Q: The target is shikimate kinase from Thermoflavifilum, with this sequence: MNMRVFLWGFMGSGKTFLGKALANALQIPFYDLDAEIEAATGKTIATLFAEKGESCFRALETDTLHTFQYKPTFILACGGGTPCHADNASWMKQQGITVWLNPPVEVLVRRLLPEKQHRPLLAQVPDAQLETVIREKLAQRTLYYSQAHLIIQEEHIDIPAFKNQLLLMARSYTASNPHP
The starting binder is a 64-residue minibinder: MEDLTDEELEELARHLRRQMEFLRYEWKNTGGDRRFSELYKPVAERLRRLREEQERRRRRRRRR

The predicted pose of the binder on its target:
Amino acid sequence: MNMRVFLWGFMGSGKTFLGKALANALQIPFYDLDAEIEAATGKTIATLFAEKGESCFRALETDTLHTFQYKPTFILACGGGTPCHADNASWMKQQGITVWLNPPVEVLVRRLLPEKQHRPLLAQVPDAQLETVIREKLAQRTLYYSQAHLIIQEEHIDIPAFKNQLLLMARSYTASNPHP
Amino acid sequence: MEDLTDEELEELARHLRRQMEFLRYEWKNTGGDRRFSELYKPVAERLRRLREEQERRRRRRRRR
Repeated sequence: MNMRVFLWGFMGSGKTFLGKALANALQIPFYDLDAEIEAATGKTIATLFAEKGESCFRALETDTLHTFQYKPTFILACGGGTPCHADNASWMKQQGITVWLNPPVEVLVRRLLPEKQHRPLLAQVPDAQLETVIREKLAQRTLYYSQAHLIIQEEHIDIPAFKNQLLLMARSYTASNPHP
Repeated sequence: MEDLTDEELEELARHLRRQMEFLRYEWKNTGGDRRFSELYKPVAERLRRLREEQERRRRRRRRR
């Protein structure tokens, strides 16, 4: 049975940490889309934005995302903006199970505050304004993330329970899978 | 749905209901943005079909 899982969520939502834990529990490969883009281009995400701009980066992101149609099983941690551009959300929903990791904003703030300086979108935001900025950016993305098949709002996720939820969702959604 | 146990059907129903509640909440908070109601409709339809299967199973047990 093919198991393709796309993890969506704002930065700090735990996509990589949870994705690796889930992949280990399911014994399937884990991928990070930003890492895949960097491997394909030989450049960091920050460098790609600086040199080629957002429009070009988003095209590379979509092209790299589409290479996953050739992989039968995976957990893919997507960039925070990935579902918000082109037809990426719709495309991922046709390819597998999409999951929005949406912990409380207070959790995002707590996780992002010590790392703020390493994130270009947040580095120039004063600490006192971080929560407001996160709420504003998340609000802009909420419609896109809401397209996900499954929305997880807990801060601490029980991996066995999450695995079972995914297996049930996969069985309920992939009945019309066109693969041989 | 035919392969799911009664317990699995109820667990899936619980998840779909939580998702519907979330989407209704977002619809209210955006002043009725129709795009949230469009996301709500397919989830509601899946729950409706799931409940029909649960009812079908209950009717089969009563006939026996």
Where do the two meet, and how firm is the evidence?

A: The modelled site on the target combines the helical stretch Thr142 to Gln147, strand residues Trp100, Leu150 and Ile151, and a second helical region from Gln165 to Ser176. Two binder helices cover it. On the first, Glu8 pairs its charge with the target's Arg171, Gln19 hydrogen-bonds to the backbone of Ala148, and Phe22 lies against Trp100, Ile151 and Gln153. On the second, Phe36 covers Thr142 and Leu143, while Arg46 hydrogen-bonds to Ser172. The structures and the verdicts alike are computed, sensible estimates from a prediction model that no experiment has tested.

Q: Take F36Y with L50F, both on the binder's second helix. Does the pair favour or disfavour binding?

A: It is predicted to favour binding, so this design becomes the running best. Phe36 rests on Thr142 and Leu143; Tyr36 stays against Leu143 and adds a side-chain hydrogen bond to that residue's backbone. Leu50 has no lasting contact, and Phe50 only grazes Ser172. Leu12 also settles against Leu168 and Ser172. The tyrosine's added polar group probably helps, though the pair is not separated here.

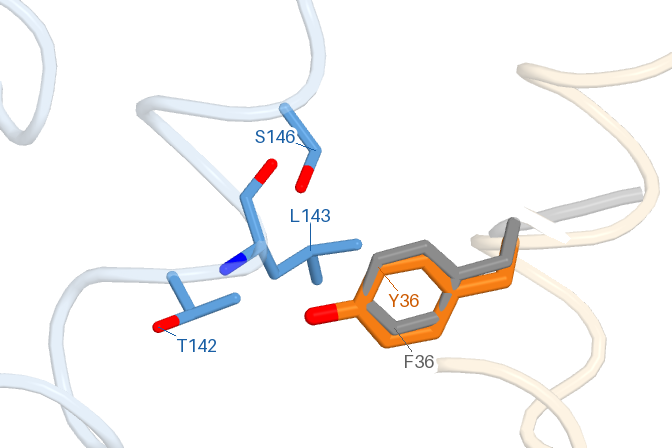
Close-up of F36Y near Thr142, Leu143 and Ser146 of the target, with the old side chain in gray, the new one in orange and target residues in blue. Throughout, dashed lines are the polar contacts of just the one model drawn; the discussion ignores those that don't recur across predictions.

Q: Would ordering L12W with Y36W, one substitution on each helix, give a better binder than the running best?

A: No, a far worse one is predicted, and the running best stands. Leu12 touches Leu168 and Ser172, and Tyr36 holds Leu143 by contact and hydrogen bond. Neither tryptophan is placed with confidence, so the contacts cannot say what goes wrong. Both side chains are bulkier than those they replace, which may make them hard to fit.

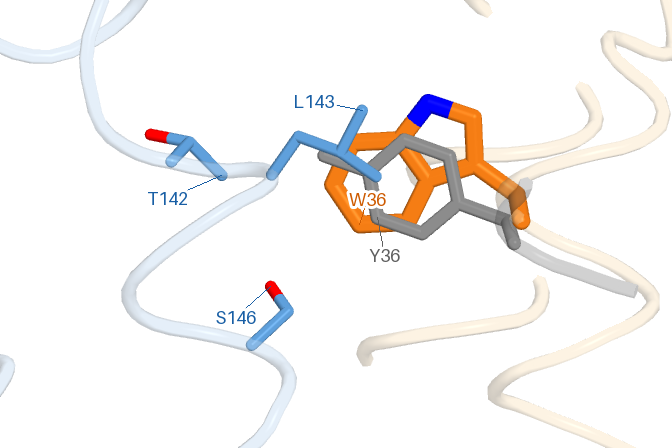
Close-up of Y36W, with the target's Thr142, Leu143 and Ser146.

Q: Does L4W, in the loop before the first helix, together with Q19V on that helix, undermine what the running best already does well?

A: Yes, it is predicted to undermine it, and the design is dropped as worse. Trp4 gains fuller contact with Arg171 and Ser172, where Leu4 only brushes Leu168 and Arg171. But Gln19 gives up its hydrogen bond to the backbone of Ala148, and Val19 merely skims His149 and Ile151. Asp3 also loses its backbone hydrogen bond to Arg171, while His15 gains one to Gln165. Valine's side chain cannot hydrogen-bond, a likely part of the cost, but the two substitutions are not tested apart.

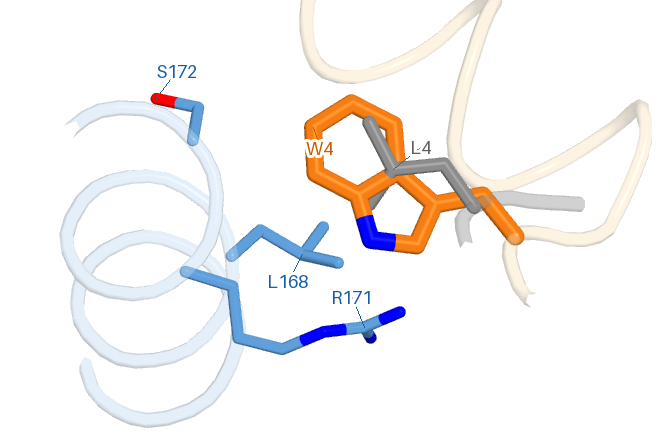
Close-up of L4W beside Leu168, Arg171 and Ser172 of the target.

Q: Would the binder bind better or worse after Y36F and R46Q, both on the second helix?

A: Worse, by the prediction, so neither is kept. Phe36 regains Thr142 and keeps Leu143, but lacks Tyr36's hydrogen bond. Arg46 hydrogen-bonds to both the backbone and side chain of Ser172 and lies against Tyr173; Gln46 keeps no lasting contact. The shorter, uncharged glutamine may not reach as arginine does. How the loss divides between the two positions is unknown.

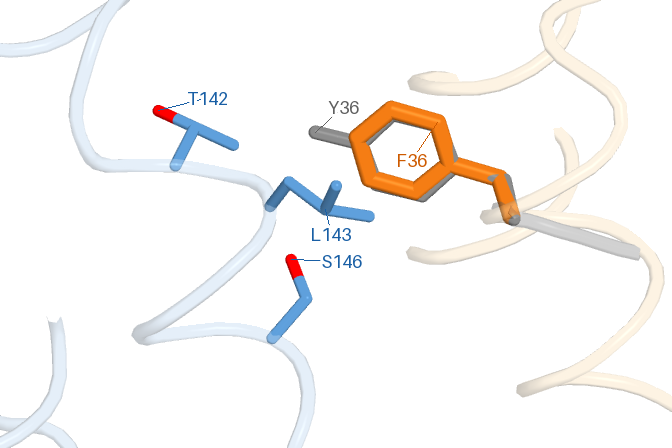
Close-up of Y36F, with Thr142, Leu143 and Ser146 of the target.

Q: Now a single substitution, Q19D, on the first helix. Does it favour or disfavour binding?

A: It is predicted to disfavour binding strongly, and the running best is unchanged. Asp19 still touches Ile151 but loses Gln19's hydrogen bond to the backbone of Ala148. New contacts elsewhere, Leu12 with Met169 and a salt bridge from Arg18 to Glu154, don't rescue the design. Aspartate is shorter than glutamine and negatively charged, and either trait could explain the lost bond.

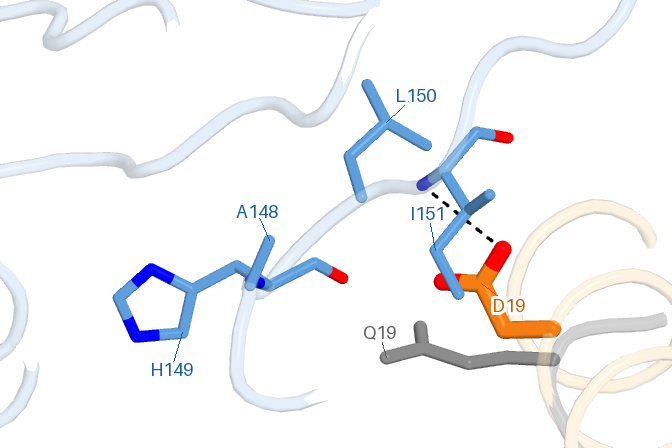
Close-up of Q19D near Ala148, His149, Leu150 and Ile151 of the target.

Q: Would ordering Y36M with F50Y, again on the second helix, give a better binder than the running best?

A: No, the forecast is a far worse binder, and the design is set aside. Met36 still covers Leu143 but has no hydrogen bond to its backbone. Tyr50 gains a hydrogen bond to Ser172, which Phe50 only grazes. That gain evidently does not make up the difference. Methionine's lack of a hydrogen-bonding group like tyrosine's is a plausible reason, though the paired change leaves it unproven.

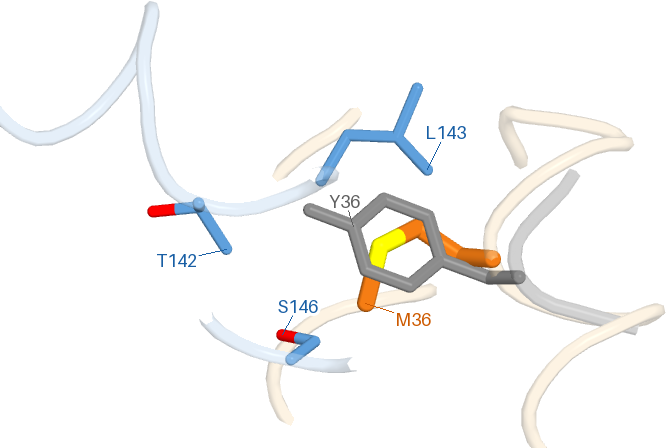
Close-up of Y36M, with Thr142, Leu143 and Ser146 of the target drawn.

Q: Does D3E in the leading loop, with F22N on the first helix, undermine what the running best does well?

A: Yes, badly, according to the model, so the running best carries on. Glu3 loses Asp3's backbone hydrogen bond to Arg171 and lightly meets Arg171 and Ala175. Asn22 keeps Phe22's contacts with Trp100 and Ile151 and even adds a hydrogen bond to Ser146. Arg18 gains a salt bridge to Glu154, while Leu39 lets go of Ser146. Asparagine offers less greasy surface to Trp100 than phenylalanine, which may matter, but the contacts alone do not account for so large a drop.

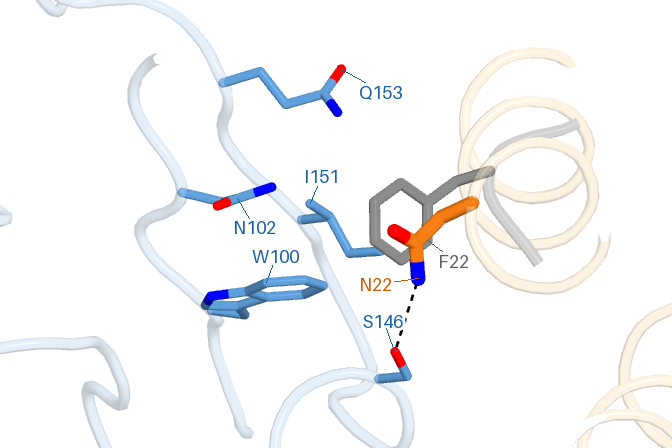
Close-up of F22N, surrounded by the target's Trp100, Asn102, Ser146, Ile151 and Gln153.

Q: Would the binder bind better or worse after L4M in the loop and Y36W on the second helix?

A: Much worse, the prediction says, and neither is adopted. Met4 makes firmer contact with Arg171 and Ser172 than Leu4 does with Leu168 and Arg171. Trp36 is placed this time, touching Thr142, Leu143 and Ser146, and Leu12 reaches Met169. Yet Tyr36's hydrogen bond to the backbone of Leu143 is gone. More contact does not mean a better forecast here; the missing bond may count for more.

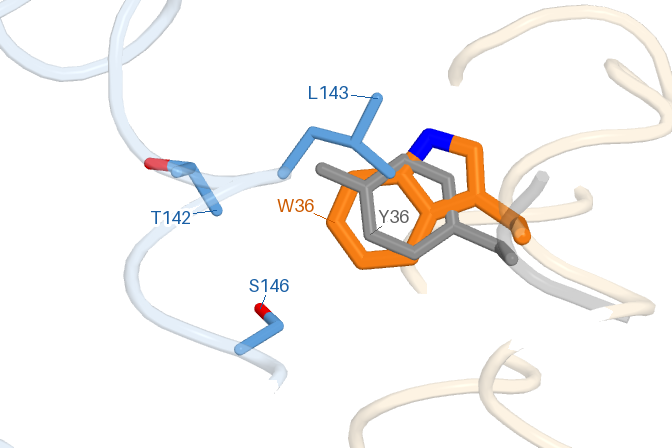
Close-up of Y36W in the design with L4M, showing Thr142, Leu143 and Ser146 of the target.

Q: Do M1V, at the very start of the chain, and E8M, on the first helix, favour or disfavour binding together?

A: Together they are predicted to disfavour it, so the running best is kept. Met1 has only a light touch on Ala175 and Ser176, which Val1 loses. Met8 still covers Leu168, but Glu8's salt bridge with Arg171 disappears. An uncharged methionine cannot answer Arg171's positive charge, the likelier cost of the two, though the pair is not split.

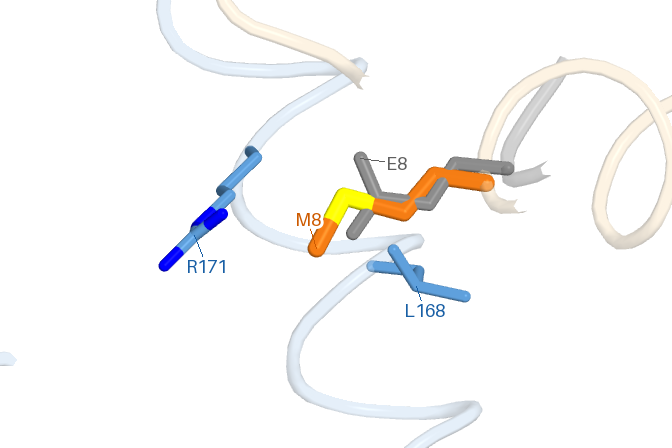
Close-up of E8M beside Leu168 and Arg171 of the target.

Q: Would ordering Y36Q, alone on the second helix, give a better binder than the running best?

A: No, a far worse binder is expected, and Tyr36 stays. Here the substitution stands alone, so the predicted loss belongs to this position. Tyr36 contacts Leu143 and hydrogen-bonds to its backbone; Gln36 has no reliably modelled position. Glutamine is polar but lacks an aromatic ring, which suggests polarity alone is not enough.

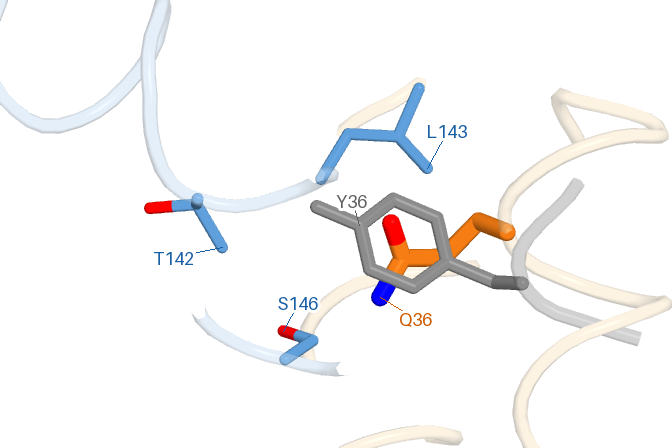
Close-up of Y36Q, with Thr142, Leu143 and Ser146 of the target.

Q: Does F22L on the first helix, with Y36F on the second, undermine what the running best does well?

A: Yes, it is predicted to undermine it, and the design goes no further. Leu22 keeps Trp100 but loses Ile151. Phe36 touches Thr142 and Leu143 without the hydrogen bond to Leu143's backbone. Leu39 also loses Ser146, while Leu12 gains Met169 and Arg46 closes on Ser172. Leucine is smaller than phenylalanine and not aromatic, which may weaken that patch, but either substitution could be responsible.

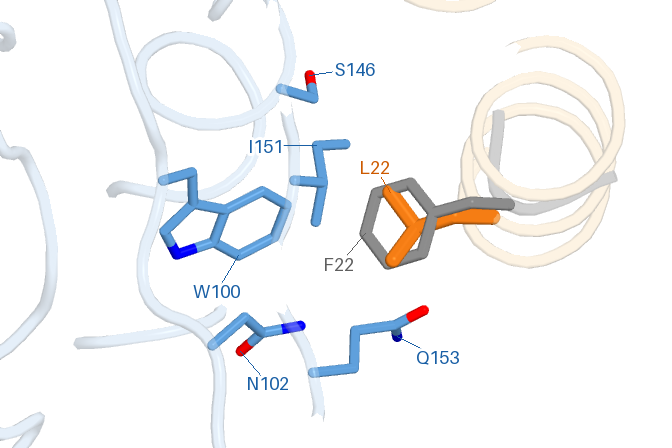
Close-up of F22L near Trp100, Asn102, Ser146, Ile151 and Gln153 of the target.

Q: Would the binder bind better or worse after L4F, a single substitution in the leading loop?

A: Better, on the model's estimate, and Phe4 joins the running best. Leu4 only skims Leu168 and Arg171, whereas Phe4 sits firmly against both and adds Ser172. The larger aromatic side chain probably fills this spot more fully, and with nothing else changed the predicted gain is its own.

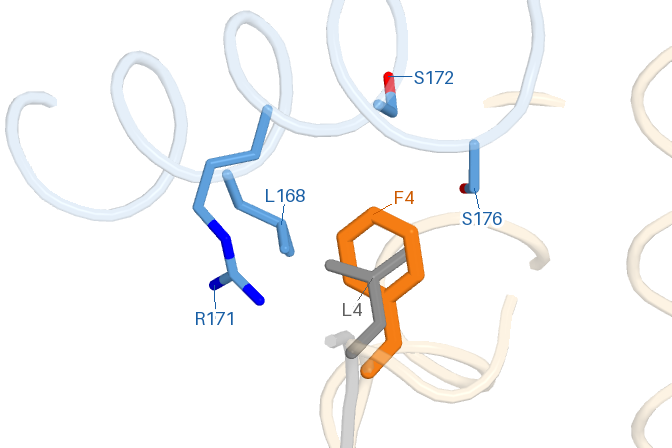
Close-up of L4F, with the target's Leu168, Arg171, Ser172 and Ser176.

Q: Do Q19K and E26Q, both on the first helix, favour or disfavour binding?

A: They are predicted to favour it, and the pair is carried forward. Lys19 preserves the hydrogen bond to the backbone of Ala148, despite lying near the like-charged Lys93. Gln26 touches Thr142 just as Glu26 does. Elsewhere, Phe22 reaches Gln153, and Pro42 and Arg46 both meet Pro180. Lysine is long enough to keep the bond, but the contacts do not show which substitution brings the improvement.

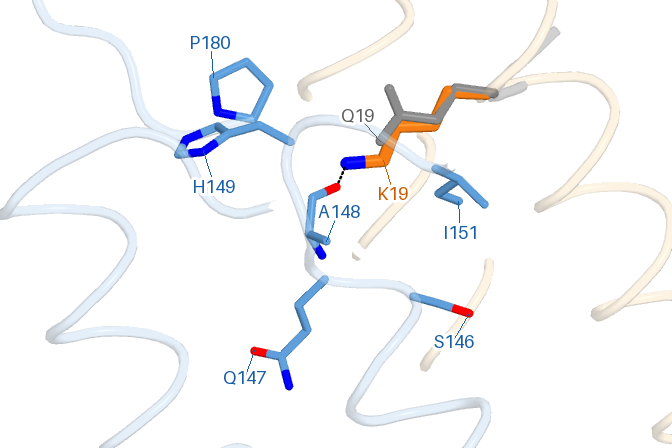
Close-up of Q19K, with Ser146, Gln147, Ala148, His149, Ile151 and Pro180 of the target.

Q: Would ordering H15I with L23A, again on the first helix, give a better binder than the running best?

A: No, a worse binder is predicted, and both are left out. His15 hydrogen-bonds to the backbone of His149 and touches Leu150 and Met169. Ile15 keeps those two and adds Gln165, but its side chain cannot hydrogen-bond, a probable part of the loss. Leu23's faint contact with Ser146 vanishes with Ala23. Lys19 shifts onto His149 and away from Lys93, and Arg46 loses Pro180. The two substitutions remain entangled.

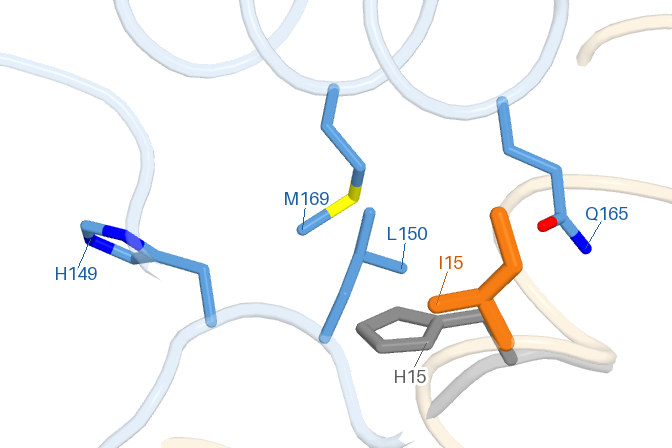
Close-up of H15I beside His149, Leu150, Gln165 and Met169 of the target.

Q: Does Q54I, far along the second helix, undermine what the running best does well?

A: No, it is predicted to keep pace, without improving on it, so the running best stays as it is. Neither Gln54 nor Ile54 has a lasting contact with the target, which fits the small effect. Arg46 does lose Pro180, with no clear penalty.

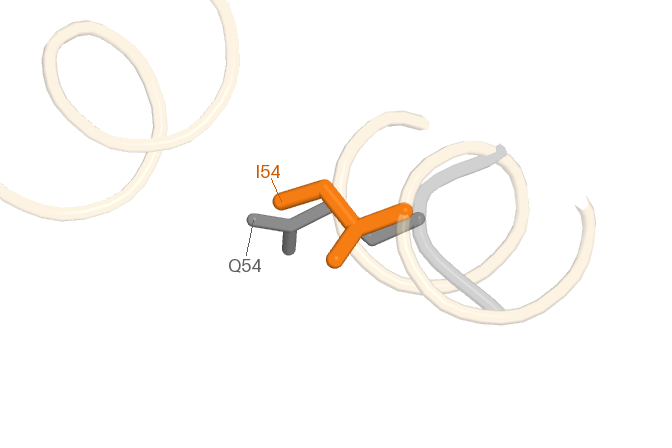
Close-up of Q54I, where no target residue lies close enough to be drawn.

Q: Would the binder bind better or worse after F22H, alone on the first helix?

A: Neither; binding is expected to be similar, and Phe22 is retained. His22 keeps Trp100 and Ile151, loses Gln153 and gains a hydrogen bond to Ser146. Arg18 gains a salt bridge to Glu154, while Leu12 loses Met169. Histidine is also aromatic and can hydrogen-bond, so its gains may offset its losses.

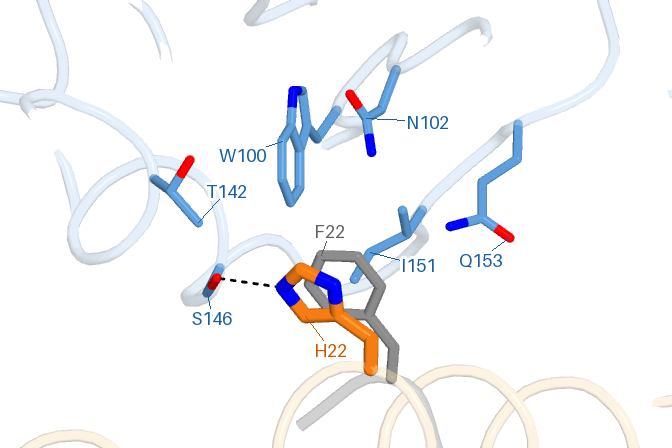
Close-up of F22H, with Trp100, Asn102, Thr142, Ser146, Ile151 and Gln153 of the target.

Q: Which design is the overall best, and what does it carry?

A: It is the running best with L4F, Q19K, E26Q, F36Y and L50F, predicted to bind far better than the start: MEDFTDEELEELARHLRRKMEFLRYQWKNTGGDRRYSELYKPVAERLRRFREEQERRRRRRRRR

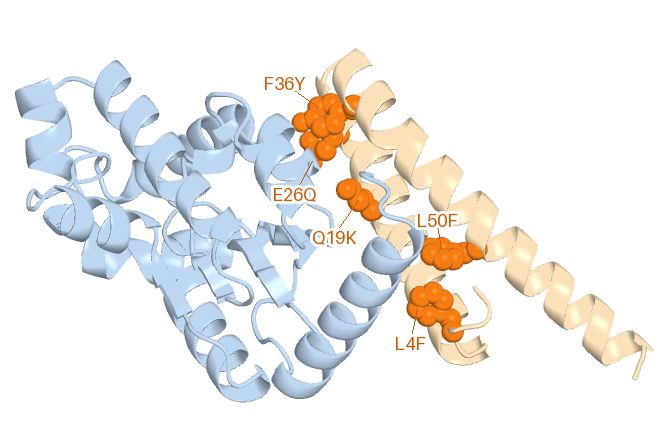
The whole final complex, with the target in pale blue, the binder in pale orange and the side chains that differ from the start as orange spheres.

Q: What, then, does this target want from a binder?

A: The predictions favor tyrosine at position 36, touching Leu143 and hydrogen-bonding to its backbone. Gln36 alone is far worse, and Phe, Met and Trp appear only in losing pairs. Position 19 wants a side chain long enough to hydrogen-bond to the backbone of Ala148: Gln or Lys serves, Asp fails alone, and Val falls in a pair. Position 4 favors Phe against Leu168, Arg171 and Ser172; Trp and Met there are tried only alongside other changes. Position 22 accepts aromatic Phe or His near Trp100, while Asn and Leu are doubtful. Keeping Glu8 for Arg171, His15 for the backbone of His149 and Arg46 for Ser172 looks prudent, though each was replaced only in a pair. Avoid trading these polar links for extra greasy contact, and expect little from position 54, which does not touch the target.